Client: The target is a Streptomyces peptidase inhibitor.

Target sequence: MLKKIKRTAVALALATGTLAATVATAQAGELGARQGDYAGCKLGYVCMYQNEADWKAGQPSHRWYEYGAHNVNNQYGTKWVFNNQHSGAKARLCFGYNGANCTGLIINSYTVGVADITPINSIKLYQ

Starting minibinder: QFWYNFDGQSPEEAAEHFRILEKYLKELKEAGYSKEEIAEKIKELIEEFAKQGYTVENFEYELDQ

Structure prediction before any mutation:
């Protein structure tokens, strides 16, 4: 009972503070992604980072260039996957190896996906 | 569980927005909101990011299918 009833007061305080902080940070400029090398990921590549710190430091653990499926091994938990491919190219998380069951998150160019990839066995790069 | 896309954001921007989303998600769970209520509130926060010029998409995925 108490846990279910408290939500209004808690949610309002947290949402308000959270949004205000994001706005201040987000308005630093019209930067966003640059065309070219970004976040330690060369233009044309898809890069994967093991955690938030590595993403912020531009230190990917994996990078892929060629279209097609790329198997991932021993990757568990939340990863950051940055699609720095040329405009229009996509990266998709696939549950099977070799691009099988490729129904997971679709990551568009110049987009970083943040996902628990424990059930993911390949990443497909395609146009 | 939620997967997120942070479109066109710097490393610092995407990391900050992810932290805000994850902190809010944890606080909603601790307050006892239902899964449906949590999903709606996360969607509202994402819409607020969009009003500020930041594109975020979320995808719901359950690991135990």
């Amino acid at each position: 009972m108490l846990k279910k009833i408290k939500r209004t007061a808690v949610a309002l305080a947290l949402a308000t503070g959270t949004l205000a902080a994001t706005v201040a940070t987000a308005q630093a400029g019209e930067l966003g992604a640059r065309q070219g090398d970004y976040a330690g990921c060369k233009l044309g590549y898809v890069c994967m980072y093991q955690n938030e710190a590595d993403w912020k430091a531009g230190q990917p653990s994996h990078r892929w260039y060629e279209y097609g499926a790329h198997n991932v091994n021993n990757q568990y938990g939340t990863k950051w996957v940055f699609n720095n491919q040329h405009s229009g190219a996509k990266a998709r998380l696939c549950f099977g190896y070799n691009g099988a069951n490729c129904t997971g998150l679709i990551i568009n160019s110049y987009t970083v996906g943040v996902a628990d990839i424990t059930p993911i066995n390949s990443i497909k790069l395609y146009q | 569980q939620f997967w997120y896309n942070f479109d066109g954001q710097s490393p610092e921007e995407a990391a900050e927005h992810f932290r805000i989303l994850e902190k809010y998600l944890k606080e909603l769970k601790e307050a006892g909101y239902s899964k449906e209520e949590i999903a709606e509130k996360i969607k509202e926060l994402i819409e607020e990011f969009a009003k500020q010029g930041y594109t975020v998409e979320n995808f719901e995925y359950e690991l135990d299918q």

Consultant: All structures and effects discussed here are a model's predictions, plausible but not experimentally verified.

Client: What do N5Y and A15V do together?

Consultant: Binder Asn5 touches target Leu105 and Thr111 and hydrogen-bonds to the Ile106 backbone, while binder Ala15 rests against target Glu52 and Lys56. The pair is predicted to be very damaging, with no reliable placement on the target. Either larger side chain could crowd the interface, but their effects can't be separated.

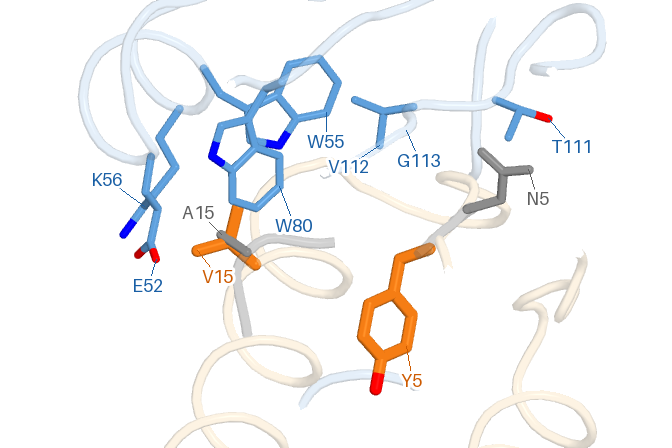
N5Y and A15V near target Glu52, Lys56 and Thr111, with old side chains gray, new ones orange and target residues blue. Throughout, dashed lines are the polar contacts of just the one model drawn; the text follows the consensus of the predictions, so the two can differ.

Client: And P11K?

Consultant: Pro11, in the binder's first helix, lies against target Tyr38 and Trp55, and its backbone hydrogen-bonds to Trp55. This mutant greatly underperforms in silico, and its binding mode is uncertain. A compact ring probably suits that aromatic patch better than a long, charged chain.

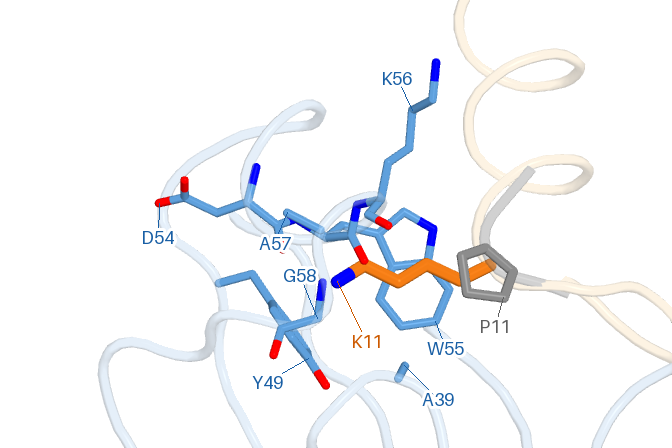
P11K beside target Trp55 and Lys56.

Client: What about K41I?

Consultant: Lys41, in the binder's second helix, has no consistent target contact. Isoleucine is predicted to be strongly deleterious, leaving no convincing complex. The contacts don't explain why.

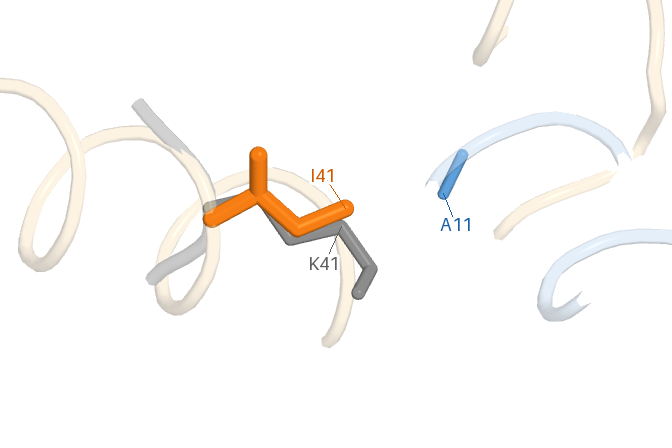
K41I with target Ala11.

Client: How does H17N fare?

Consultant: His17 sits in the binder's first helix without steadily touching the target. The change is predicted to be highly damaging, and the binder finds no clear position. An indirect effect is possible, since asparagine tends to suit helices poorly.

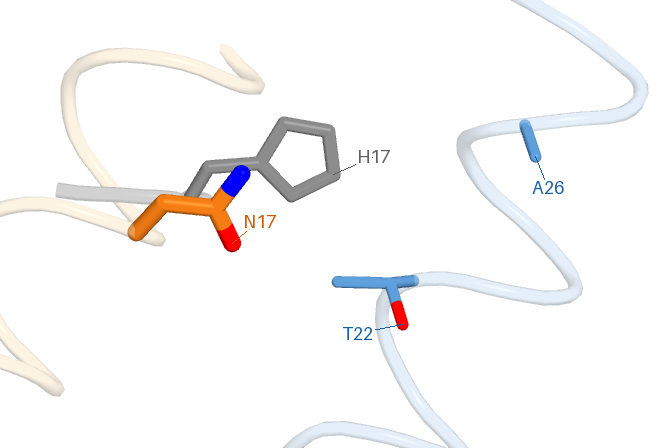
H17N with target Thr22 and Ala26.

Client: What happens with L28A and E37A?

Consultant: Neither Leu28, in the binder's first helix, nor Glu37, in its second, keeps contact with the target. The mutant underperforms badly in silico, with no dependable docking. Removing leucine might loosen the binder's fold, though neither change is tested alone.

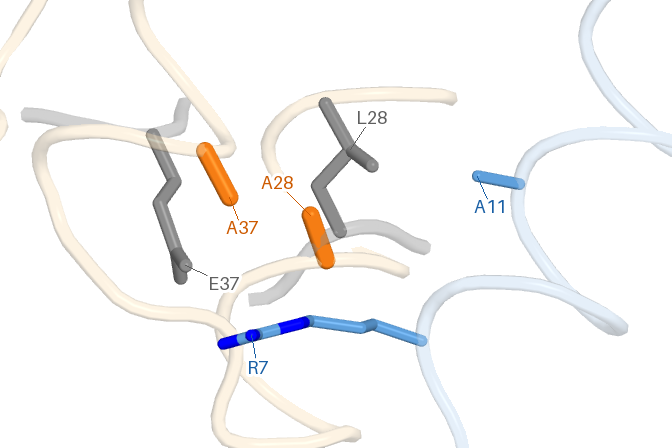
L28A and E37A with target Arg7 and Ala11.

Client: And G32W?

Consultant: Gly32, in a binder loop, just brushes target Lys3. Tryptophan is predicted to be severely deleterious, and the complex becomes ill-defined. The loop may need a backbone shape that only glycine adopts easily.

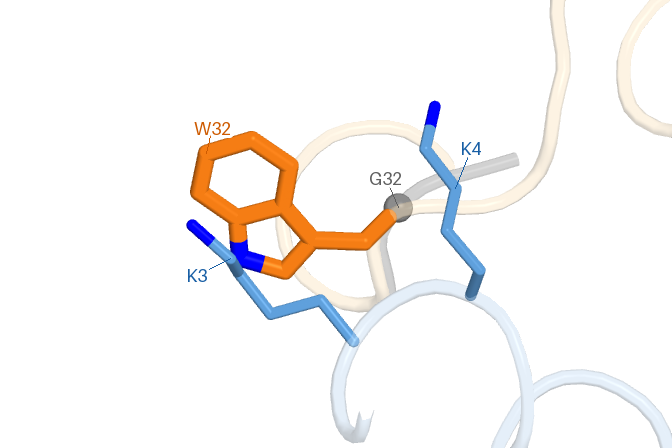
G32W near target Lys3 and Lys4.

Client: What does F59K do?

Consultant: Phe59, on the binder's second strand, leans on target Leu105. This mutant outperforms the start in silico and becomes the parent sequence, the base for further changes. The binder shifts, and its Lys59 meets both target Gly104 and Leu105. Lysine's hydrocarbon stem probably preserves the packing while its charged tip stays in water.

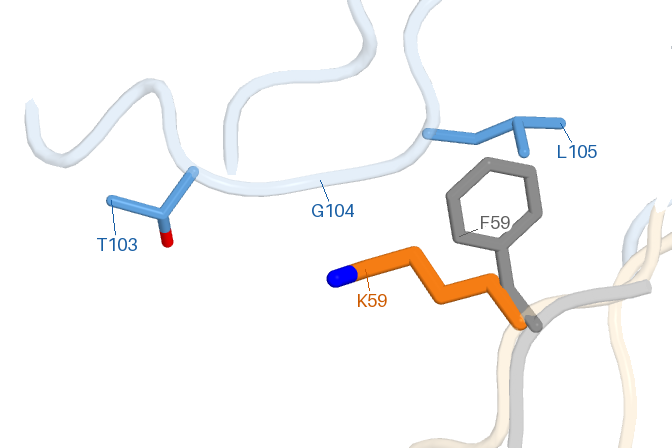
F59K beside target Thr103, Gly104 and Leu105.

Client: How about R19D?

Consultant: Arg19, in the binder's first helix, lies against target Glu52 and forms a salt bridge with it, though the target's positive Lys56 is close. Aspartate is predicted to be very damaging. It puts a negative charge near Glu52, likely turning attraction into repulsion. The binder moves, its Trp3 loses a hydrogen bond to the target's Asp116 backbone, and its Lys59 leaves target Gly104.

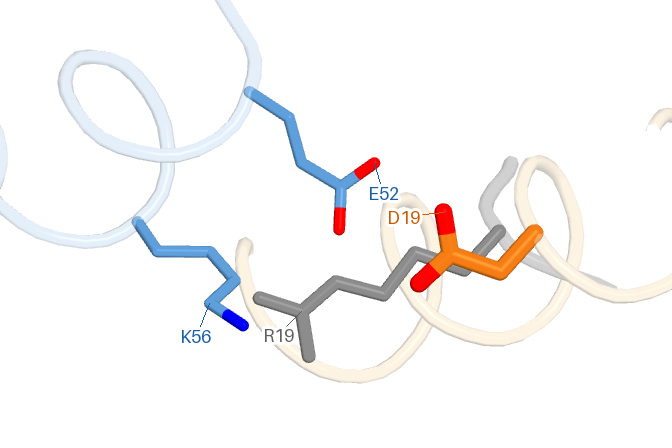
R19D near target Glu52 and Lys56.

Client: And Q9A?

Consultant: Binder loop residue Gln9 only grazes target Leu31, Tyr38 and Trp55. In silico, the mutant underperforms the parent sequence by a wide margin. Alanine still skims the two aromatics, but binder Trp3 loses its bond to target Asp116, and binder Lys59 its contact with target Gly104. The local contacts explain little, so the effect may be indirect.

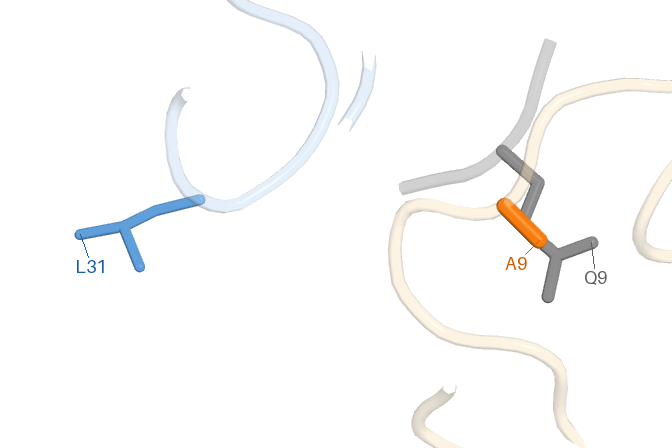
Q9A near target Leu31.

Client: What about R19V?

Consultant: This replaces the binder arginine that pairs with target Glu52. It is predicted to be strongly deleterious. The binder shifts, and valine hardly reaches Glu52. Since both neutral and acidic replacements suffer, losing arginine's reach and salt bridge probably matters even without repulsion.

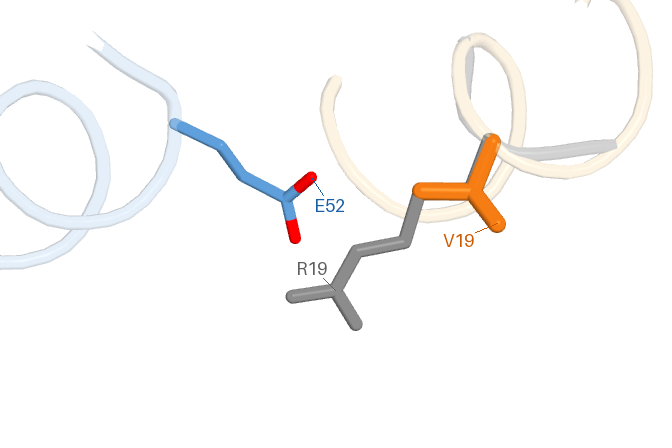
R19V near target Glu52.

Client: How does D7L compare?

Consultant: Asp7, on the binder's first strand, hydrogen-bonds to target Thr111. Leucine is predicted to be neutral, so the parent sequence keeps aspartate. The new side chain rests against Thr111, and that packing may offset the lost bond.

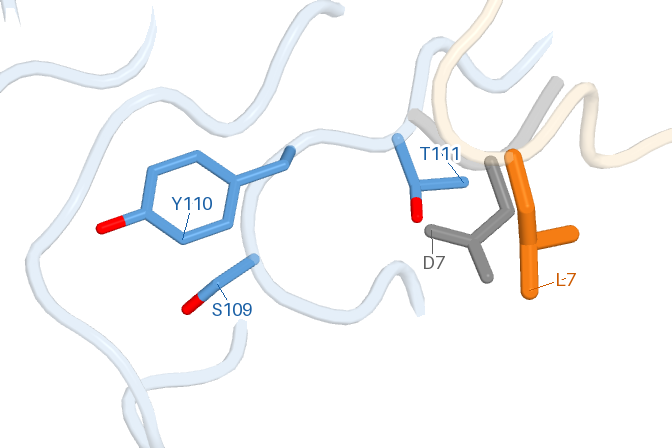
D7L beside target Ser109, Tyr110 and Thr111.

Client: What of A14E with L45G?

Consultant: Ala14, in the binder's first helix, lightly touches target Trp55, Trp80 and Val112, while Leu45, in its second helix, has no lasting target contact. Together the changes are predicted to be severely damaging, with no trustworthy bound arrangement. A charge among hydrophobic residues could be responsible, as could a helix weakened by glycine.

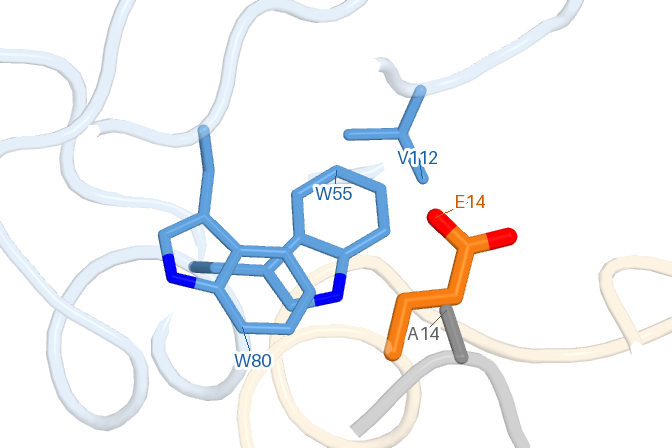
A14E near target Trp55, Trp80 and Val112.

Client: And A15G?

Consultant: Binder Ala15 nestles against target Glu52 and Lys56. Glycine substantially underperforms in silico. It makes only glancing contact with target Glu52 and Trp80, and binder Arg19 stops packing against Glu52. Alanine's methyl group probably both fills a small space and steadies the helix.

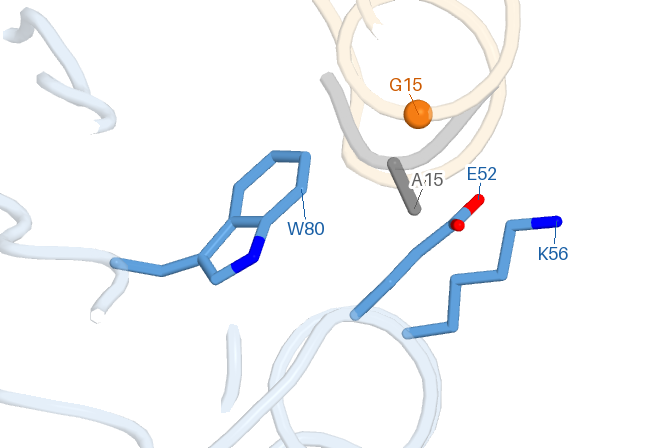
A15G near target Glu52, Lys56 and Trp80.

Client: What does A14L do?

Consultant: Binder Ala14 sits just within reach of target Trp55, Trp80 and Val112. Leucine is predicted to be highly deleterious, and no clear binding mode emerges. Although the surroundings are hydrophobic, there seems to be little room, which would also fit the mutant carrying glutamate here.

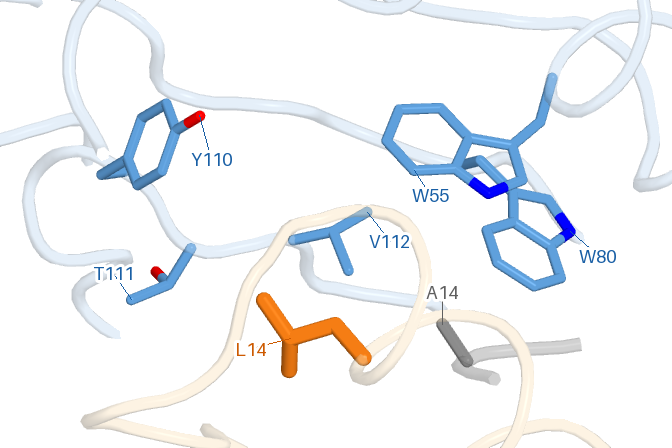
A14L near target Trp55, Trp80 and Val112.

Client: How about Q9M with S10T?

Consultant: Binder loop residues Gln9 and Ser10 both skim target Leu31, Tyr38 and Trp55. The pair is predicted to be advantageous and joins F59K in the parent sequence. The binder repositions, with Met9 brushing target Arg34 and Tyr38, and Thr10 brushing target Tyr38 and Trp55. Such faint contacts don't explain the gain, and neither change can take sole credit.

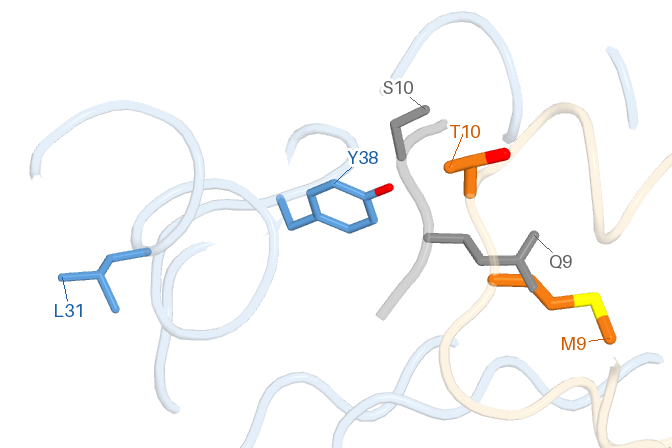
Q9M and S10T near target Leu31 and Tyr38.

Client: And E36K with T55P?

Consultant: Glu36, in the binder's second helix, and Thr55, on its second strand, make no sustained target contact. This mutant underperforms the parent sequence in silico. The binder shifts, though neither new residue engages the target. Proline might disturb the strand, or the reversed charge might unsettle the helix.

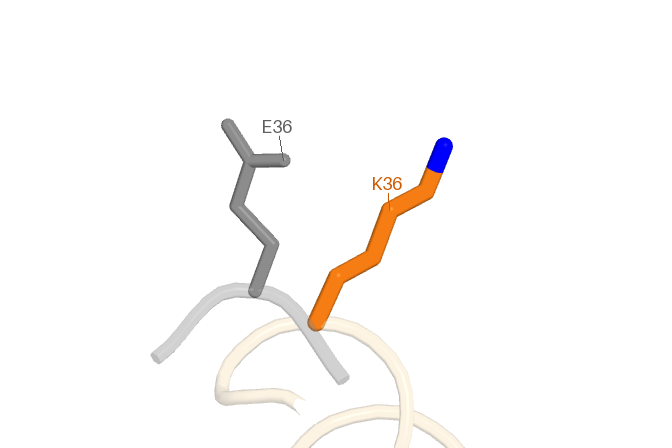
E36K, with no target residue close enough to draw.

Client: What about D7P?

Consultant: This replaces binder Asp7, the hydrogen-bonding partner of target Thr111. The change is predicted to be deleterious. Proline sits against Thr111, as the tolerated leucine does, so the lost side-chain bond is unlikely to be the whole cause. Its rigid backbone may strain the strand where it pairs with the target.

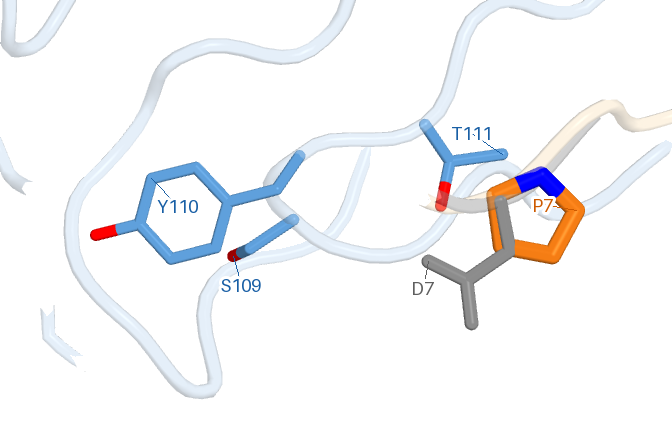
D7P beside target Ser109, Tyr110 and Thr111.

Client: Which design comes out best overall?

Consultant: The one carrying Q9M, S10T and F59K. It far outperforms the start in silico, and its interface is predicted with confidence.

Final sequence: QFWYNFDGMTPEEAAEHFRILEKYLKELKEAGYSKEEIAEKIKELIEEFAKQGYTVENKEYELDQ

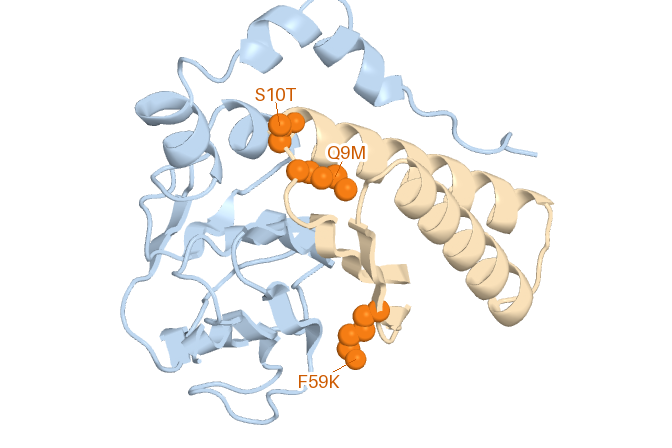
The whole final complex, with the target pale blue, the binder pale orange and the side chains from Q9M, S10T and F59K as orange spheres.

Client: So what does this target want from a binder?

Consultant: The predictions favor a strand that pairs with the target's own, with binder Tyr4, Phe6 and the adjoining Gly8 making backbone hydrogen bonds to target Val114, Val112 and Tyr110. Aromatics accompany it: binder Trp3 against target Phe95 and Leu105, Phe6 against target Val112 and Val114, and Phe18 against target Trp80, though no mutant probes these. Binder Asn5 adds a hydrogen bond, and position 7 accepts aspartate or leucine.

Along the binder's first helix, they favor proline at 11 against target Tyr38 and Trp55, small alanines at 14 and 15, and arginine at 19 opposite target Glu52. Binder Glu12 also forms a salt bridge with target Lys56 in the final model. Elsewhere in the binder, they prefer lysine to phenylalanine at 59, and Met9 together with Thr10.

They disfavor proline at binder position 7, alanine at 9, lysine at 11, bulk at 14, glycine at 15 and loss of the salt bridge at 19. They also advise care with binder His17, Gly32 and Lys41, since a residue that scarcely meets the target can still matter greatly to predicted binding.